A minibinder for a RiboL-PSP-HEPN domain-containing protein

The starting design is an 89-residue helical minibinder that lays its first and fourth helices against a RiboL-PSP-HEPN domain-containing protein from Pseudomonadota. All structures and binding outcomes here are computed, not measured.

Target sequence: MTTEHVSPKQIKSFRRFFEKLLHGKDFTLIILRCHLLLEEQIRAIVDERLVNPTSLSEACLECHQWICLAEALCPADVEPILWKSAKKLNKLRNDIAHKLDPQGLNERVADFVNGFPSGIEDPNDSLQERFEKSLLSLFILMTALTEKDIIELL

Starting binder: RSRFLRRLLHRLLNRLIASSGDEEDKEVFEELLEIVENSSDKDEFLKDYRELYDEYFSSGEISEDVEFIVFFIKFLAVKFFIIMAQERQ

Predicted complex (target, then binder):
Amino acid sequence: MTTEHVSPKQIKSFRRFFEKLLHGKDFTLIILRCHLLLEEQIRAIVDERLVNPTSLSEACLECHQWICLAEALCPADVEPILWKSAKKLNKLRNDIAHKLDPQGLNERVADFVNGFPSGIEDPNDSLQERFEKSLLSLFILMTALTEKDIIELL
Amino acid sequence: RSRFLRRLLHRLLNRLIASSGDEEDKEVFEELLEIVENSSDKDEFLKDYRELYDEYFSSGEISEDVEFIVFFIKFLAVKFFIIMAQERQ
């Protein structure tokens, strides 16, 4: 048992997300999967910056609180749109759970994409394709905030 | 704004170069760093990136982990050039 070697959990979550995103066919399923992976990445950002990260496990923080904490612990010149976009994704997941406006889900997804464009959109991309690319861009930036995990892949 | 991503790209690529035990992996990251530093916009970067990708990854000799890292850097660089272009306007 190798309890002292810390596997780069964040990068493995990102690899799983990337693989599932490429195979995702269901719009709602993509949002639910991405939210789980977002929370994992946000927790990793926080854990890297705390002296005693295990002390937070008992706090039972919600995803919104984790995002706020990650923002507070990161350098101020990290782009604010990163944190705003993470909060929007968390809200999208909550909207699905409440089923408050299924007709408006496309509008809320479009709002997310327009606020955080991937930069690699093709003119013929569907809204789902644009969403997947924006999600990928979000996770790449989140993973970049835990860069030691990227190096450990070598 | 673009200052953060520029610092991140430069730091990450230099760490990848220093950490590579395989000479071919090291060459990939060195060339990628050169492309990031020398490109003036997204389109120029993507053109040079495509040539690098075709050179090193068409044969299947490069590991999946290195290919993933290179893909990861490509997306960071694209975001950097988009932000840089926006600041010029």
């Amino acid at each position: 048992m190798t309890t002292e070697h810390v596997s780069p959990k964040q990068i493995k979550s990102f690899r799983r997300f990337f693989e599932k995103l490429l195979h995702g066919k269901d719009f709602t399923l993509i949002i639910l999967r991405c939210h789980l992976l977002l929370e994992e990445q946000i927790r990793a950002i926080v854990d890297e910056r705390l002296v005693n990260p295990t002390s937070l496990s008992e706090a039972c923080l919600e995803c919104h609180q984790w995002i706020c904490l990650a923002e507070a612990l990161c350098p101020a010149d990290v782009e604010p749109i990163l944190w705003k976009s993470a909060k929007k994704l968390n809200k999208l997941r909550n909207d699905i759970a409440h089923k408050l406006d299924p007709q408006g889900l496309n509008e809320r997804v479009a709002d997310f994409v327009n606020g955080f464009p991937s930069g690699i959109e093709d003119p013929n991309d569907s809204l789902q394709e644009r969403f997947e690319k924006s999600l990928l861009s979000l996770f790449i930036l989140m993973t970049a905030l835990t860069e030691k995990d990227i190096i450990e892949l070598l | 704004r673009s200052r953060f991503l520029r610092r991140l790209l430069h730091r990450l690529l230099n760490r990848l170069i220093a950490s590579s035990g395989d000479e071919e992996d090291k060459e990939v990251f060195e060339e990628l760093l050169e492309i990031v530093e020398n490109s003036s916009d997204k389109d120029e970067f993507l053109k040079d990136y495509r040539e690098l990708y075709d050179e090193y990854f068409s044969s299947g000799e490069i590991s999946e982990d290195v290919e993933f890292i290179v893909f990861f850097i490509k997306f960071l660089a694209v975001k950097f050039f988009i932000i840089m272009a926006q600041e010029r306007q």

Along the binder's fourth helix, Phe72, Phe75 and Leu76 cover a hydrophobic stretch of target helix that includes Leu136, Ile140, Leu141 and Ala144. On the binder's first helix, Phe4, Leu8 and Leu12 add nonpolar contacts, while Arg11 and Arg15 form salt bridges with target Glu147. Swaps are always in the binder, and each step builds on the current lead, initially this design.

The first step, Phe75→Ile/Val78→His, is expected to weaken the complex. In the lead, Phe75 rests against target Ile120, Leu136 and Ile140, and Val78 against target Gly119. The variant cannot be placed reliably, so its contacts are unknown. Isoleucine may lack the ring's reach, or histidine may be too bulky and polar beside the target loop. Neither swap is kept.

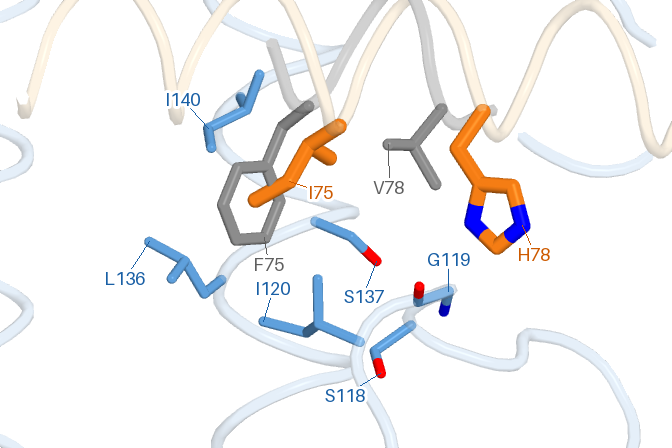
Phe75→Ile/Val78→His near target Gly119, Ile120, Leu136 and Ile140, with old side chains gray, new ones orange and target residues blue. Each close-up shows one of several predicted models, with close polar atoms joined by dashes; a bond that most other predictions lack is treated as absent in the text.

Phe68→Leu/Phe75→Gly appears highly detrimental to predicted binding. The pair removes the ring lying against target Ile11, Phe14 and Arg15 along with the whole side chain at binder position 75, and no dependable pose emerges. Lost nonpolar surface is a likely cause, and glycine also tends to destabilize helices. The lead stands.

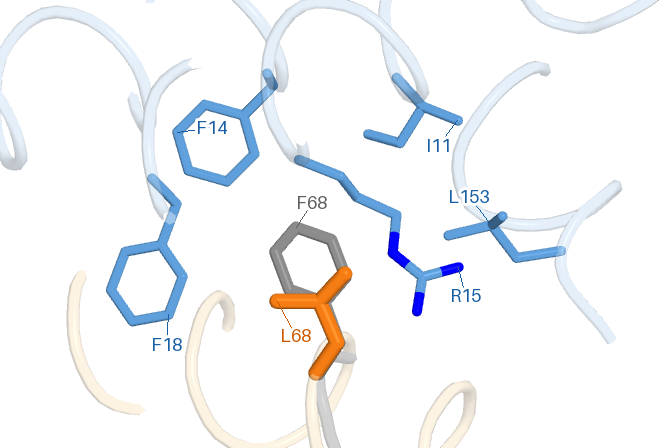
Phe68→Leu, laid onto the earlier pose, with target Ile11, Phe14, Arg15 and Phe18.

For Leu76→Met, the predicted change in binding is a decrease. Leu76 sits among target Ile140, Leu141 and Ala144, whereas the methionine variant's placement is uncertain. Both side chains are hydrophobic, so the site may prefer a compact, branched shape to a longer, flexible one. Leucine stays.

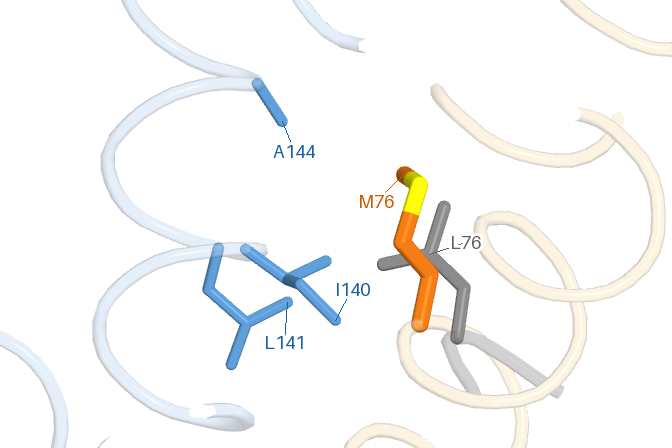
Leu76→Met beside target Ile140, Leu141 and Ala144.

Phe72→Tyr/Phe75→Tyr is expected to weaken the complex greatly. Both original rings touch target Ile140, and Phe72 also reaches target Phe14, Thr143, Ala144 and Ile150. Burying a hydroxyl without a partner could be costly, but with paired swaps and no trustworthy pose, neither tyrosine can be singled out. Both are dropped.

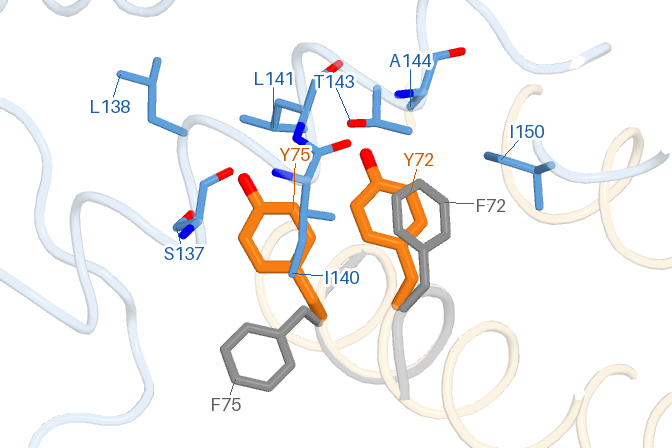
Phe72→Tyr/Phe75→Tyr, laid onto the earlier pose, with target Ser137, Ile140, Ala144 and Ile150.

Phe29→Trp/Lys79→Phe appears beneficial to modelled binding and becomes the current lead. The old lysine lies against target Phe116 and Leu141 and hydrogen-bonds to the backbone of target Pro117. Phenylalanine gives up that bond but keeps the packing and adds target Ile81 and Leu82, suggesting that this hydrophobic cluster suits a ring. Binder Trp29 has no consistent target contact, where Phe29 meets target Leu154. The pose shifts, and binder Arg11 loses its salt bridge while it and Arg15 gain contact with target Ile150. Phe79 offers the more visible explanation, although neither swap is tested alone.

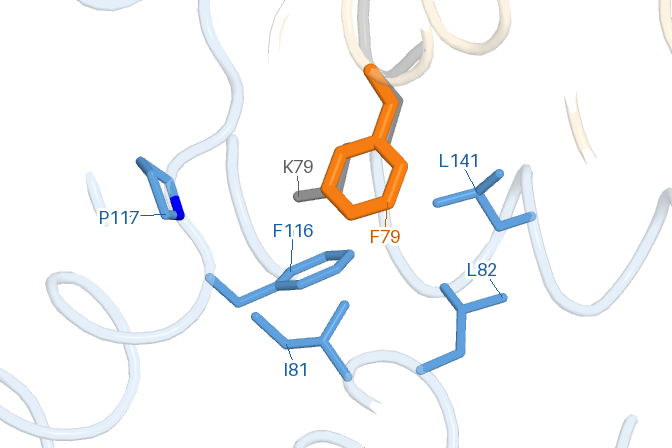
Lys79→Phe, with the old binder laid onto the new pose, among target Ile81, Leu82, Phe116, Pro117 and Leu141.

With Lys42→Tyr, computed binding falls sharply. Lys42, on the binder's third helix, hydrogen-bonds to the backbone of target Gly119, and the variant finds no convincing placement. A rigid aromatic side chain probably cannot reach that loop as the flexible lysine does. Lysine is retained.

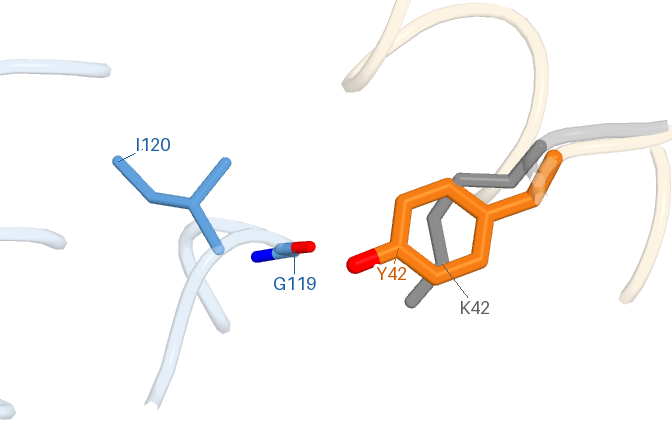
Lys42→Tyr, laid onto the earlier pose, beside target Gly119 and Ile120.

Phe75→Gly on its own is expected to leave the complex far weaker. The ring covers target Ile120, Leu136, Ser137 and Ile140, whereas glycine only grazes target Gly119 and Ile120. The binder moves, and its Lys42 loses the bond to target Gly119. This isolates Phe75 as important, probably both for burying surface and for holding the binder in register. The lead is unchanged.

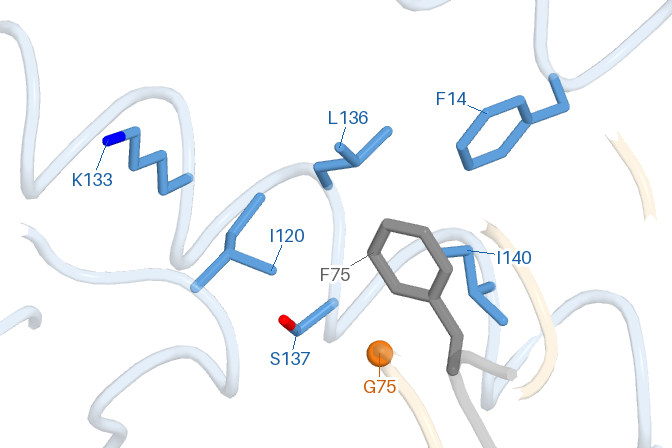
Phe75→Gly with target Ile120, Leu136, Ser137 and Ile140.

Arg3→Met/Phe71→Arg appears strongly detrimental to predicted binding and is discarded. In the lead, Arg3 only brushes target Asp77, and Phe71 leans on target Phe14. The variant has no reliable pose. Arginine may be unwelcome near target Phe14 and the positively charged Lys9, though the methionine could also contribute.

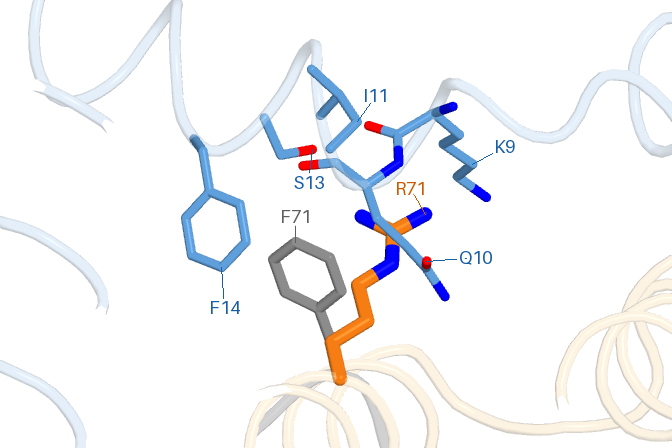
Phe71→Arg, laid onto the earlier pose, near target Lys9, Ile11 and Phe14.

For Arg50→Lys/Lys74→Phe, the prediction is essentially no change in binding. Neither residue at binder position 50 engages the target steadily. Phe74 turns a glancing contact with target Ile120 into proper packing, but the pose shifts, and the first helix gains contact with target Leu154 while losing others. These changes may offset one another, and the pair is not kept.

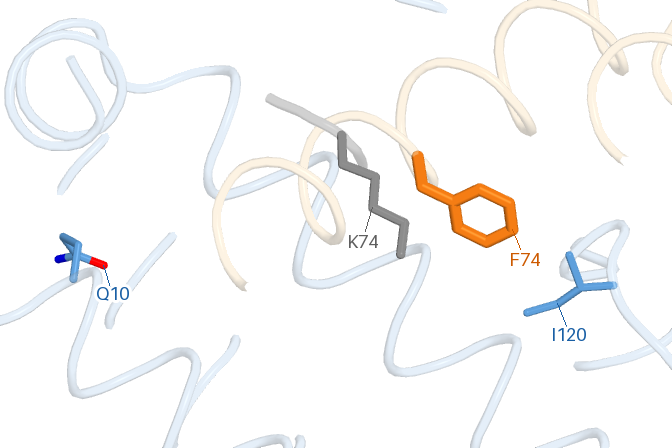
Lys74→Phe with target Gln10 and Ile120.

Ser58→Tyr is expected to leave the complex about as stable as before. Neither side chain makes lasting target contact from this binder loop, which probably explains the indifference. Contacts appear between the binder's first helix and target Glu4 and Val6 without evident benefit, and serine stays.

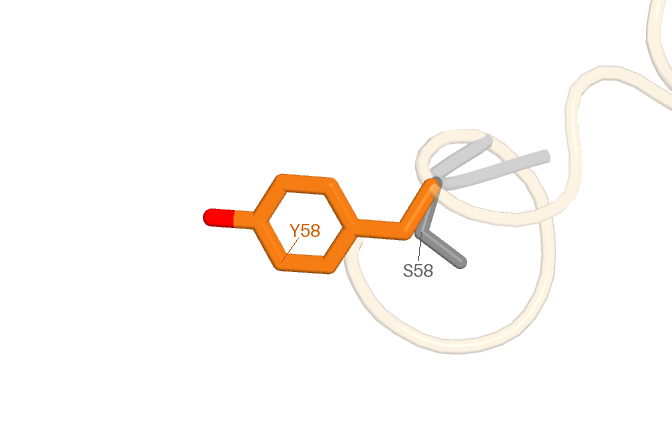
Ser58→Tyr, with the old binder laid onto the new pose and no target residue close enough to draw.

Ser2→Asn appears inconsequential for modelled binding. Serine has no regular partner on the target, and asparagine merely skims target Glu79, presumably too lightly to matter. The swap is not carried forward.

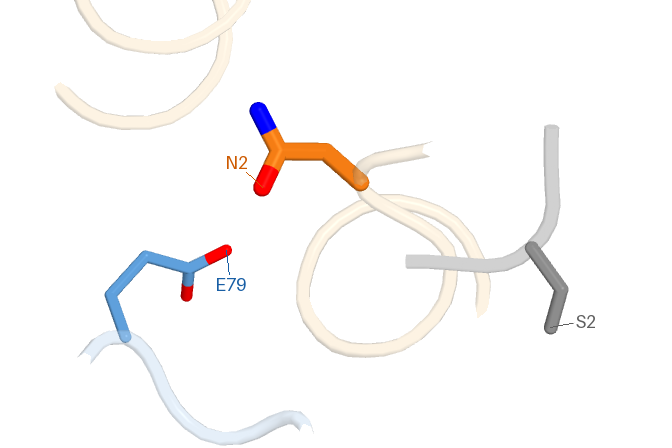
Ser2→Asn, with the old binder laid onto the new pose, near target Glu79.

With Leu12→Lys, predicted binding increases, giving a new lead. Leucine touches target Ile150. Lysine keeps that contact, adds packing against target Ala144, and hydrogen-bonds to the backbone of target Ala144, Thr146 and Lys148. A target helix ends here, and such ends expose carbonyl oxygens that suit a positive amine. Lysine thus seems to cap the helix while its hydrocarbon stem does leucine's job. The pose also adjusts, bringing binder Ile69, Phe72 and Ile73 onto target Ile150 as binder Arg11 and Arg15 leave it.

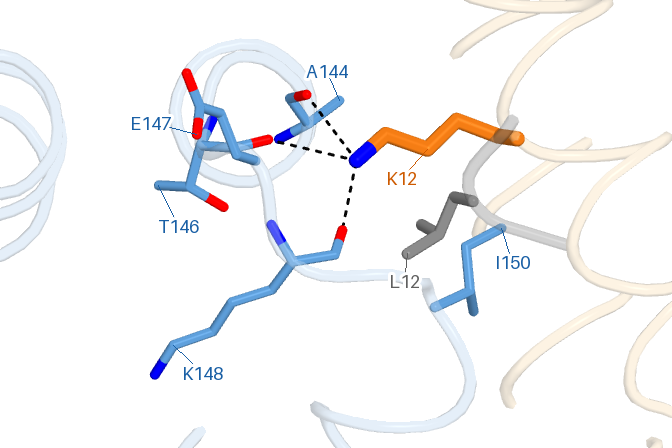
Leu12→Lys with target Ala144, Thr146, Lys148 and Ile150.

Phe75→Gly/Val78→Ala is expected to weaken the complex severely and is rejected. It strips the ring from the patch around target Leu136 and Ile140 and shortens the side chain facing target Gly119 and Ile120, leaving no credible pose. Given its earlier effect alone, the glycine could account for the loss, so little can be said about the alanine.

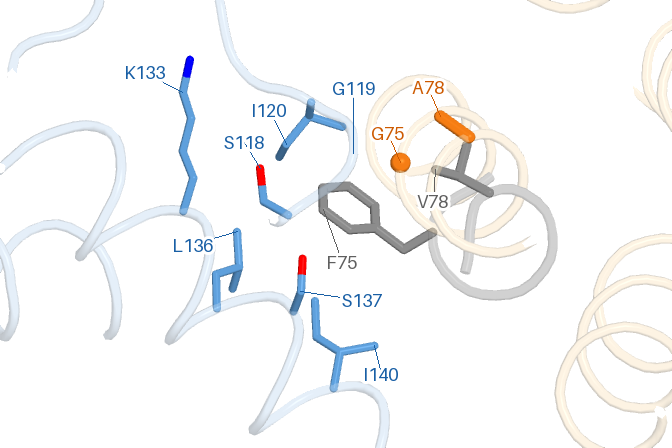
Phe75→Gly/Val78→Ala with target Gly119, Ile120, Leu136 and Ile140.

Glu64→Arg/Phe72→Tyr appears to make little difference to computed binding. Binder position 64 has no stable target contact either way. Tyr72 keeps target Ile140, Ala144 and Ile150, exchanging Thr143 and Leu153 for Ile151. Binder Lys12 loses its bonds to target Thr146 and Lys148 but gains a salt bridge with target Asp149. Tyrosine seems tolerable here, which casts suspicion on Tyr75 in the earlier double swap, although the surrounding design has since changed. The lead stays as it is.

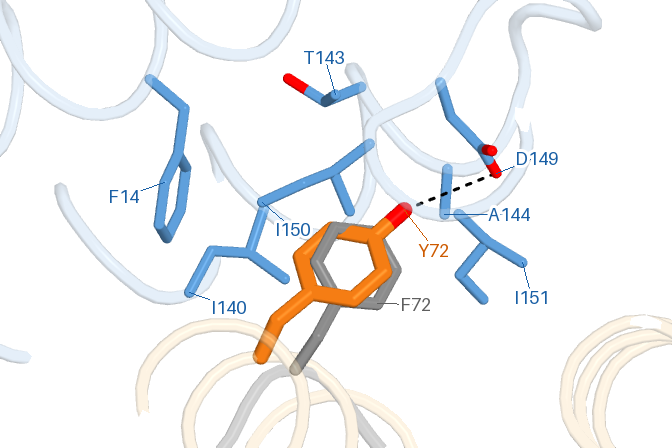
Phe72→Tyr among target Ile140, Thr143, Ala144, Ile150 and Ile151.

For Arg1→Ser/Phe71→Ile, the predicted change in binding is a large increase, and both swaps are kept. Arginine makes only fleeting contact with target Asp77 and Glu79. Serine hydrogen-bonds to Asp77, including backbone to backbone, and its backbone also bonds to Glu79, so a small residue may let the binder's N-terminus settle against this acidic loop. Ile71 has no persistent target contact, where Phe71 meets target Leu136. Elsewhere, binder Leu16 gains target Ile150, while binder Leu76 loses target Ile140 and Leu141. The new hydrogen bonds are a plausible cause, but the two swaps are not separated, and the contacts do not explain any benefit from isoleucine.

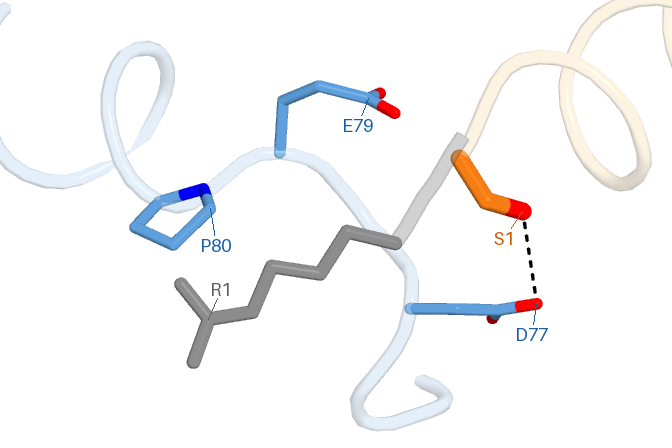
Arg1→Ser beside target Asp77, Glu79 and Pro80.

The best design overall carries Arg1→Ser/Leu12→Lys/Phe29→Trp/Phe71→Ile/Lys79→Phe. It is predicted to bind far better than the starting design, with a confidently modelled interface.

Final binder: SSRFLRRLLHRKLNRLIASSGDEEDKEVWEELLEIVENSSDKDEFLKDYRELYDEYFSSGEISEDVEFIVIFIKFLAVFFFIIMAQERQ

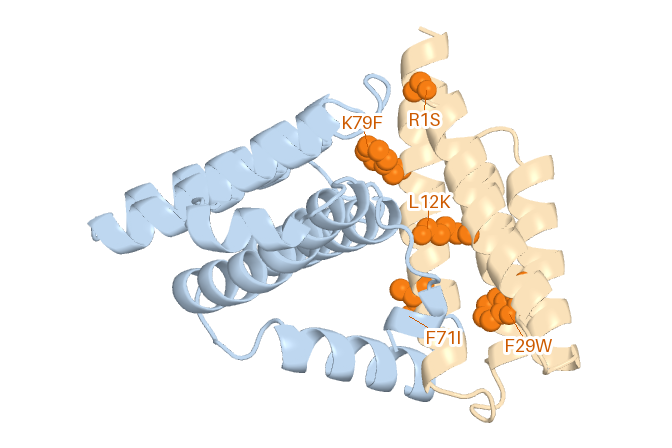
The whole final complex, with the target pale blue, the binder pale orange and side chains that differ from the start as orange spheres.

For this target, the predictions favor a hydrophobic fourth helix on the binder. The clearest requirement is Phe75, lying over target Ile120, Leu136 and Ile140. Around it, they favor an aromatic ring at binder position 72 and leucine over methionine at 76. Phenylalanine at 79 fits the cluster around target Phe116, though it is tested only together with Trp29.

At the edges, the predictions favor polar groups that reach the target's backbone: binder Lys12 at the helix end near target Ala144, binder Lys42 at target Gly119, and probably binder Ser1, introduced with Ile71, at target Asp77. They argue against shrinking Phe75 or putting tyrosine at 42 and, less certainly because the swaps are paired, against tyrosine at 75 or arginine at 71. The swaps tried at binder positions 2, 50, 58, 64 and 74, which start with little or no target contact, bring no predicted gain.